The target, an SRPBCC domain-containing protein from Alphaproteobacteria, offers the binder a surface of helices bordered by loops and a strand. Much of it is hydrophobic, with glutamates along one edge. The binder is a 70-residue helical miniprotein. All the structures here are computed, so read every effect on binding as a prediction rather than a measurement.

Target sequence: MTRRMQVDLSEPRDMVLVREFDAPRPLVWKCWSEPEHLAAWWGPDGMSNEVELDVRPGGVQVITMIAADGTRYPIRSVFLEVEVGRKLVGTLTVEDHPMEFHELFAAYAGGDSDGKMRLVMSVLFEDTEGGGTRVTVRQSFPAQSERDANMKMGAEQGWRESFVKLDRHLENLSA

Starting binder: MEDDEEEEAREAFERFIEKIRKELKNGGDPDEMMEQVFAFVMEYPMGFKQLFALIALMAAIRRAMKRKKQ

Folding the sequences together gives this model.
């Protein structure tokens, strides 16, 4: 399972993830583009999600992860490009995360960082020869130091775990 | 990736978190606890779930800092 996701850090400001899923592209797209599905697989076990989602250029996405103690972690995006079934590109910011997140991010990023993580994320959905889907996620940061700070805060493991949840969600939908 | 090395790092992180929780319960100095948190995180990789546990712990330490100043 975890060995199926590949991570490429060769471009200094980017984190690139490639993962194949045993589900057809329209179904995988549905899981990224409909709020009920996105809420089901995003983020760690033990947290709930509230999702607002308007999949069009200029549309807003808000994924709010909610911890058991009620602490909220809003992830805010504005879509820049939408190719239905094929591509999503948007901003991603976490300005309204708890201040402790910003303190950790600033410590890892160093320099003048204000601790407020910001990036542009693209997601590509491509057919594989076996009827599955290859998903490529690219997160592009303003600086290598911020890309590295995100990695030090567990981003690779977080995505790997979320993709396992997506894999299971897709299996349930295909049954 | 070495699954055994990840597990050892995660266990060390969980032990550290529990150590600080215990110091909080025993009335330890919250300024010193926050310094320990930052020293530890600069040396050790963090798992995604451990991030949220750490944020909760830091919030608890900060509440203790506010009580100390009153």
């Amino acid at each position: 399972m975890t060995r199926r996701m590949q991570v490429d850090l060769s471009e200094p400001r980017d984190m690139v993830l490639v993962r194949e899923f045993d589900a057809p592209r329209p179904l995988v797209w549905k899981c990224w583009s409909e709020p009920e599905h996105l809420a089901a697989w995003w983020g760690p076990d033990g947290m709930s999600n509230e999702v607002e989602l308007d999949v069009r250029p200029g549309g807003v996405q808000v994924i709010t992860m909610i911890a058991a103690d009620g602490t909220r972690y809003p992830i805010r995006s504005v879509f820049l490009e939408v190719e239905v079934g094929r591509k999503l590109v948007g901003t991603l910011t976490v300005e309204d995360h708890p201040m402790e997140f910003h303190e950790l991010f600033a410590a890892y990023a160093g320099g003048d960082s204000d601790g407020k993580m910001r990036l542009v994320m693209s997601v590509l959905f491509e057919d594989t020869e076996g009827g599955g889907t290859r998903v490529t996620v690219r997160q592009s940061f303003p600086a290598q130091s911020e890309r590295d700070a995100n990695m030090k805060m567990g981003a690779e493991q977080g995505w790997r775990e979320s993709f396992v949840k997506l894999d299971r969600h897709l299996e349930n939908l295909s049954a | 990736m070495e699954d055994d090395e990840e597990e050892e790092a995660r266990e060390a992180f969980e032990r550290f978190i529990e150590k600080i929780r215990k110091e909080l319960k025993n009335g330890g100095d919250p300024d010193e606890m926050m310094e320990q948190v930052f020293a530890f995180v600069m040396e050790y990789p963090m798992g995604f779930k451990q991030l949220f546990a750490l944020i909760a712990l830091m919030a608890a330490i900060r509440r203790a800092m506010k009580r100390k100043k009153q």

At the start, the binder's second helix lies against the target's Glu103, Leu104, Ala107 and Tyr108. A loop leads past the target's Met153 into the third helix, which runs from the target's Pro44 across Tyr73 and Phe101 to Glu100. Edits always refer to the binder, and each mutant is compared with the current lead, initially this starting design.

The first mutant, Phe48Pro with Arg62Lys, is a better predicted binder. At the start of the third helix, where proline is generally comfortable, Pro48 keeps the target's Pro44 and Gln157 and trades Gly158 for Gly154. Lys62 preserves arginine's salt bridges to the target's Glu100 and Glu103. Either edit could be responsible, and both pass into the current lead.

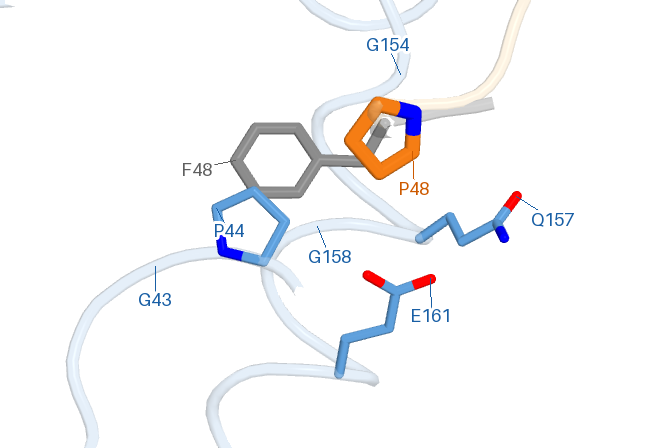
Phe48Pro near the target's Pro44, Gly154 and Gln157, with the old side chain gray, the new one orange and target residues blue. In every panel, a dashed line is a polar contact in that particular model; a bond that most other predictions lack is treated as absent in the text.

Gly47Thr with Ala59Pro is predicted to be neutral. Thr47, in the loop, only grazes the target's Met153 and Gly154, as glycine does. Pro59 sits closer against the target's Glu100, without evident benefit. Neither edit is kept.

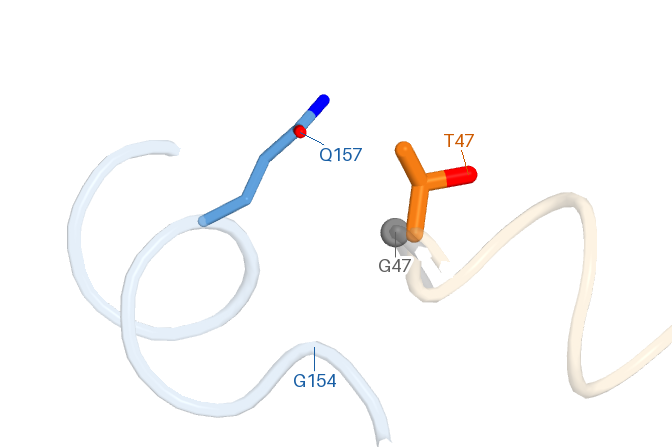
Gly47Thr beside the target's Gly154 and Gln157.

For Val41Met, Gly47Thr, Met58Arg and Lys62His, the predicted effect is strongly negative. Arg58 gains a salt bridge to the target's Glu103, but His62 offers only hydrogen bonds to the glutamates. Met41 adds packing on the target's Tyr108 and Thr47 remains peripheral, while binder Phe38, Met42 and Leu51 each lose contact with a partner. Placing a charge against the target's Leu104 may also be costly.

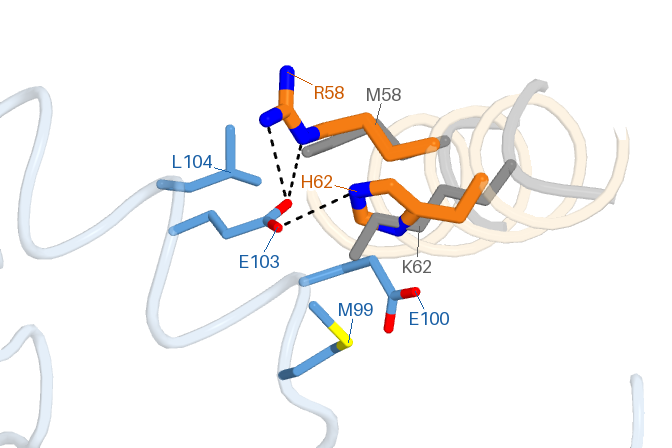
Lys62His and Met58Arg with the target's Met99, Glu100, Glu103 and Leu104.

Val41Tyr with Lys62Leu is expected to be a much weaker binder. No reliable bound arrangement emerges, so we can reason only from the old contacts. Leucine cannot form lysine's salt bridges, and tyrosine may be too bulky for valine's place beside the target's Leu104.

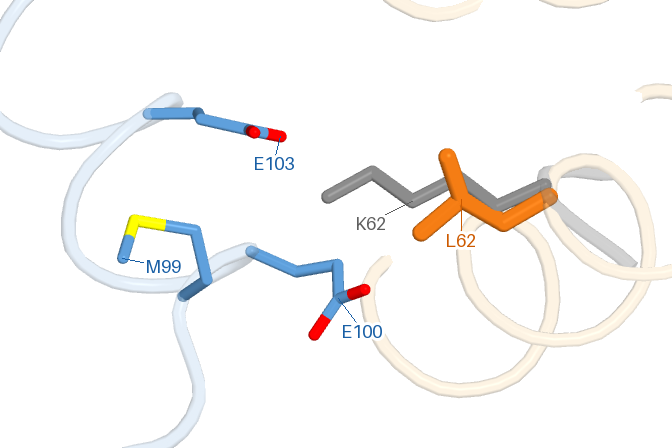
Lys62Leu, overlaid on the current lead's pose, near the target's Glu100 and Glu103.

Pro48Thr and Leu54Ile leave predicted binding about the same. Thr48 gives up the target's Gln157 but hydrogen-bonds to Glu161, perhaps an even trade. Ile54 meets the target's Leu104 just as leucine does. The current lead stands.

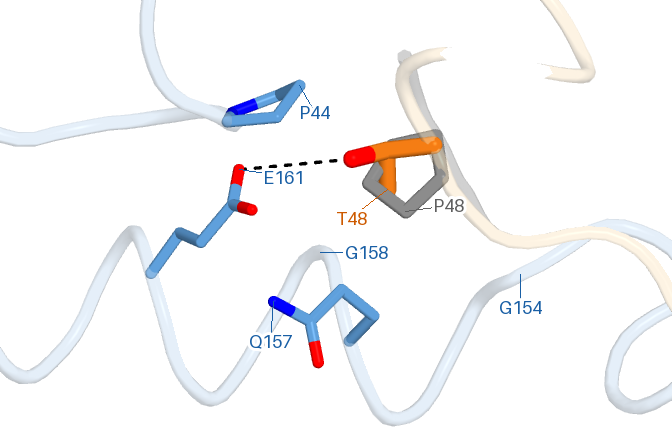
Pro48Thr among the target's Pro44, Gly154, Gln157 and Glu161.

Combining Glu6Arg, Phe38Ile, Val41Ile and Met42Glu gives a poorer predicted binder. Arg6, on the first helix, pairs with the target's Glu156 but also approaches the like-charged Arg160. Ile41 adds packing on the target's Tyr108, whereas Ile38 and Glu42 abandon Ala107, and Ile38 loses Glu103 too. The second helix's reduced footprint plausibly outweighs the gains.

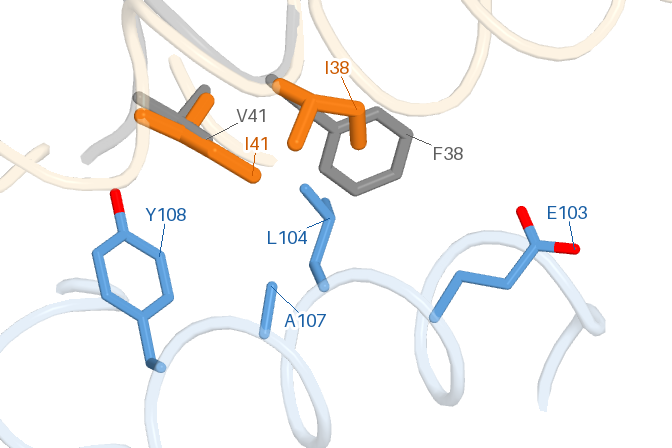
Val41Ile and Phe38Ile facing the target's Glu103, Leu104, Ala107 and Tyr108.

Pro48Asn with Met58His is predicted to be highly deleterious, and the binder's placement becomes uncertain. Both edits put polar groups where nonpolar ones pack. Since position 48 appears to accept threonine, suspicion falls more on losing Met58, which spans the target's Glu100 and Leu104.

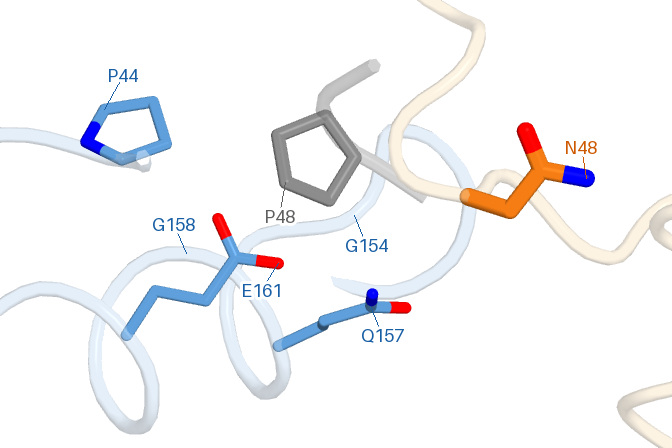
Pro48Asn, superimposed on the current lead's pose, beside the target's Pro44, Gly154 and Gln157.

With Val41Phe and Ile55Leu, we get a far poorer predicted binder. Both side chains touch more of the target, Phe41 adding Tyr108 and Leu55 adding Leu104. Yet binder Met42 leaves the target's Ala107, Pro48 leaves Gly154, and binder Tyr44 loses its backbone hydrogen bond to Tyr108. The new shapes may push their neighbors out of place.

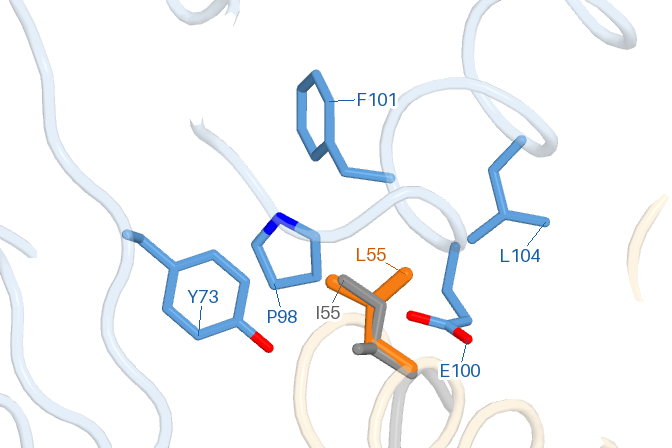
Ile55Leu amid the target's Tyr73, Glu100, Phe101 and Leu104.

The predicted effect of Ile20Val, Met46Ile, Leu51Val and Ala59Pro is negative. Position 20 lies off the interface, and Pro59 again meets the target's Glu100. Ile46 only brushes the target's Tyr108 and Met153, without methionine's backbone hydrogen bonds to Lys152 and Gly154, and the shorter Val51 misses Phe101. This combination seems to loosen the loop and its surroundings.

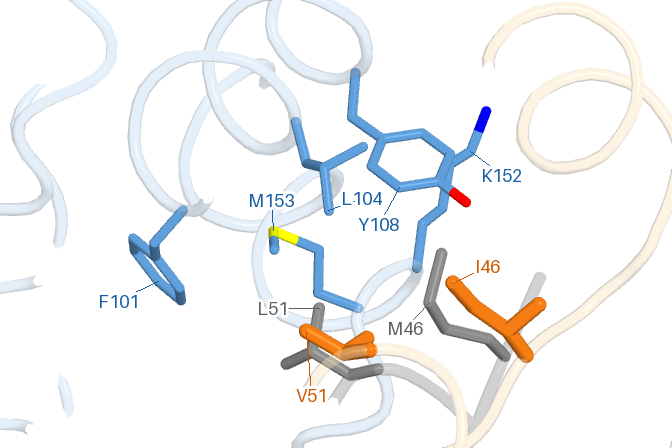
Met46Ile and Leu51Val near the target's Phe101, Tyr108, Lys152 and Met153.

Met42Ala, Met46Ile, Gly47Thr and Ala59Phe together are predicted to be beneficial. Where alanine hardly reaches the target, Phe59 covers its Thr71, Pro98 and Glu100. This time Ile46 keeps the loop's packing and backbone hydrogen bonds, so its behavior depends on context. Thr47 stays marginal, Ala42 releases the target's Ala107, and binder Val41 shifts from Leu104 to packing on Tyr108, losing its hydrogen bond there. The added aromatic surface is a plausible cause, though it is not tested alone. All four edits join the current lead.

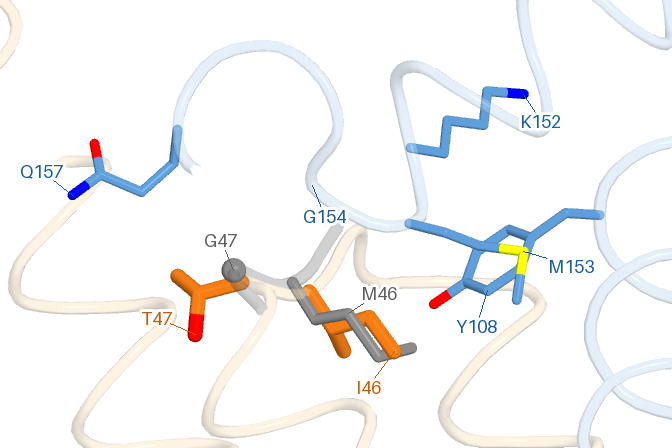
Met46Ile and Gly47Thr along the target's Tyr108, Lys152, Met153 and Gly154.

The mutant carrying Phe38Pro, Val41Ala, Met58Ala and Lys62Tyr is expected to be a far weaker binder, with no dependable model of the complex. The alanines remove bulk facing the target's Tyr108 and Leu104, tyrosine removes the charge facing the glutamates, and proline may distort the second helix. Any of these could contribute.

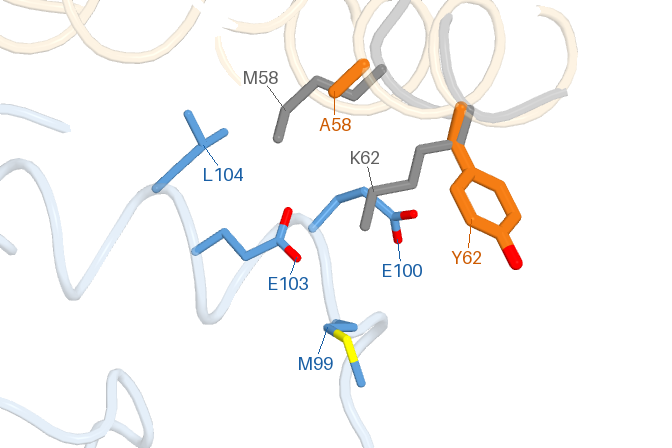
Lys62Tyr and Met58Ala, laid onto the current lead's pose, by the target's Glu100, Glu103 and Leu104.

Val37Phe plus Val41Leu has a large negative predicted effect. Both enlarged side chains on the second helix now press on the target's Leu104, while binder Leu54 loses that residue and Leu51 loses Phe101. The second helix seems to gain its contacts at the expense of the third.

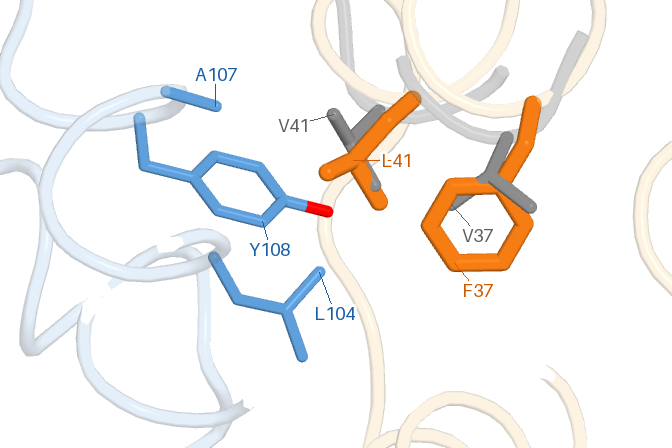
Val41Leu and Val37Phe beside the target's Leu104, Ala107 and Tyr108.

Pro45Trp, Pro48Leu, Met58His and Lys62His make a much poorer predicted binder, whose position on the target is unresolved. Larger residues replace the prolines against the target's Lys152 and Pro44, and the histidines again remove Met58's nonpolar chain and Lys62's dependable charge. We cannot separate these effects.

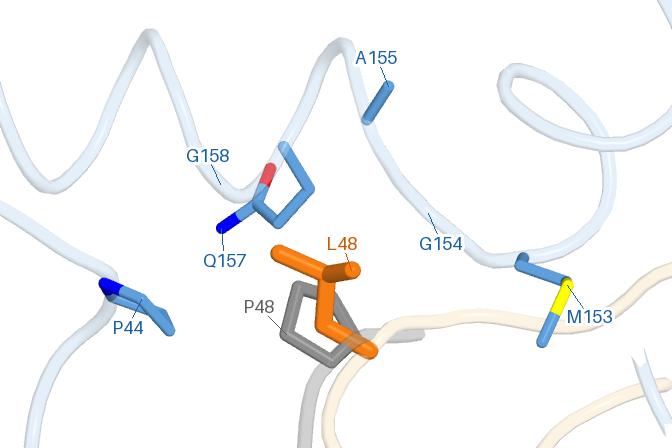
Pro48Leu, placed on the current lead's pose, near the target's Pro44, Gly154 and Gln157.

Val41Ile, Ile46Leu, Ile55Phe and Ala56Pro are predicted to be strongly deleterious. Ile41 and Phe55 both reach the target's Leu104, but binder Met58 loses it, Leu51 loses Phe101 and Phe59 loses Thr71. Leu46 keeps its backbone bonds without packing on the target's Tyr108 or Met153. Pro56 only skims the target's Asp69 and may strain the third helix, compounding possible crowding.

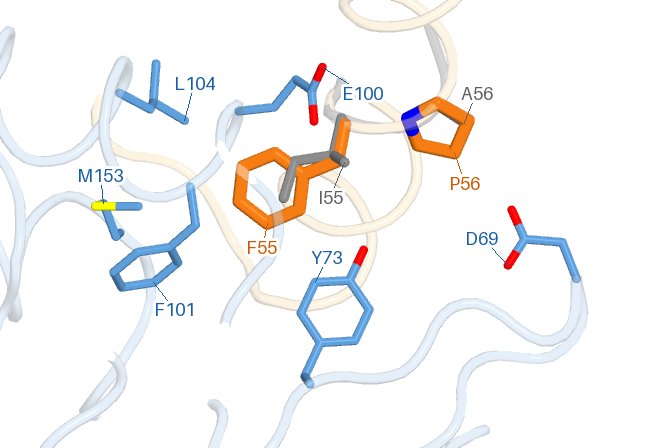
Ile55Phe and Ala56Pro with the target's Asp69, Tyr73, Phe101 and Leu104.

Val41Leu with Ile55Val is expected to be a weaker binder. Leu41 again extends to the target's Leu104, while the smaller Val55 keeps Glu100 but loses Tyr73 and Phe101. Thinner packing on these aromatic rings may contribute.

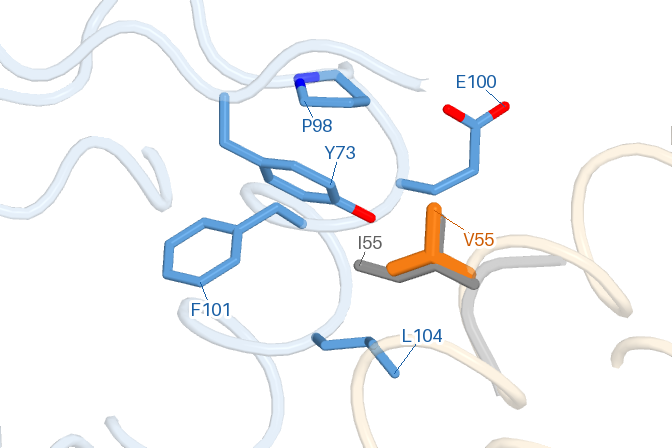
Ile55Val facing the target's Tyr73, Glu100 and Phe101.

For Leu51Val with Ile55Val, the predicted effect is neutral. Here Val51 retains the target's Phe101 and Met153, and Val55 holds Glu100 and Phe101 while exchanging Tyr73 for Pro98. Valine can therefore serve at both positions, which suggests that Leu41 is the likelier problem in the preceding mutant. The current lead is unchanged.

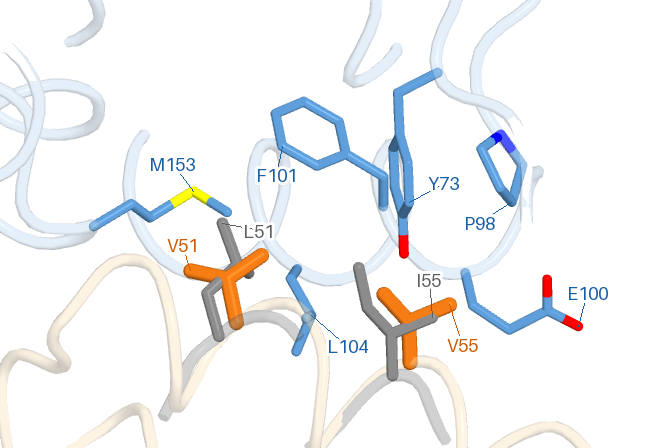
Ile55Val and Leu51Val around the target's Tyr73, Pro98, Phe101 and Met153.

Phe38Leu, Thr47Leu, Met58Ala and Lys62Asn yield a far poorer predicted binder, without a trustworthy bound structure. Position 47 has little contact to lose, but the other edits remove the ring on the target's Ala107, the long chain on Leu104 and the charge beside Glu100 and Glu103.

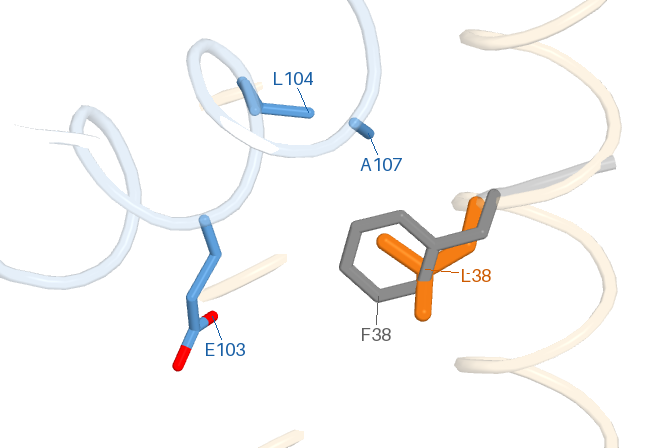
Phe38Leu, overlaid on the current lead's pose, beside the target's Glu103, Leu104 and Ala107.

The best design overall carries Met42Ala, Met46Ile, Gly47Thr, Phe48Pro, Ala59Phe and Arg62Lys. It is a better predicted binder than the start, and its interface is modeled with confidence.

Final binder: MEDDEEEEAREAFERFIEKIRKELKNGGDPDEMMEQVFAFVAEYPITPKQLFALIALMFAIKRAMKRKKQ

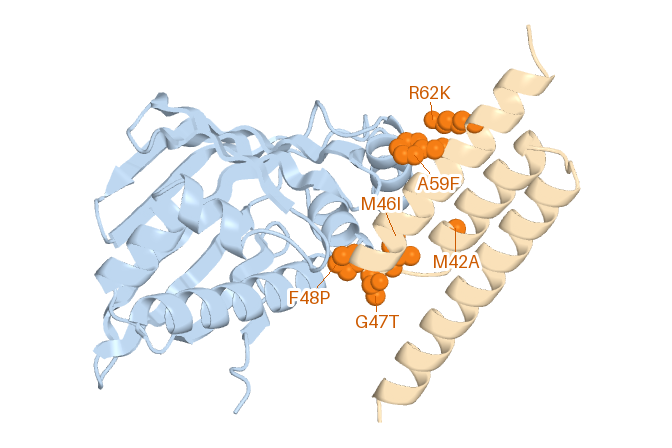
The final complex, with the target pale blue, the binder pale orange and side chains that differ from the start as orange spheres.

What does this target want? The predictions favor a hydrophobic third helix, with binder Leu51, Phe52, Leu54, Ile55 and Met58 covering the target's Met153, Tyr73, Phe101 and Leu104. Modest aliphatic swaps can be tolerated at 51, 54 and 55. They also favor proline or threonine at 48, an aromatic ring at 59 over the target's Thr71 and Pro98, and lysine or arginine at 62 for its Glu100 and Glu103. Elsewhere, they favor binder Phe38 against the target's Ala107, a compact Val41 by Tyr108, and a hydrophobic residue at 46 whose backbone bonds to Lys152 and Gly154.

The predictions argue against replacing binder Phe38, Val41 or Met58, removing the positive charge at 62, or crowding the target's Leu104 from positions 37, 41 and 55. These are inferences from edits made in combination, but they share a lesson: a side chain's extra contacts may be worth little if its neighbors lose theirs.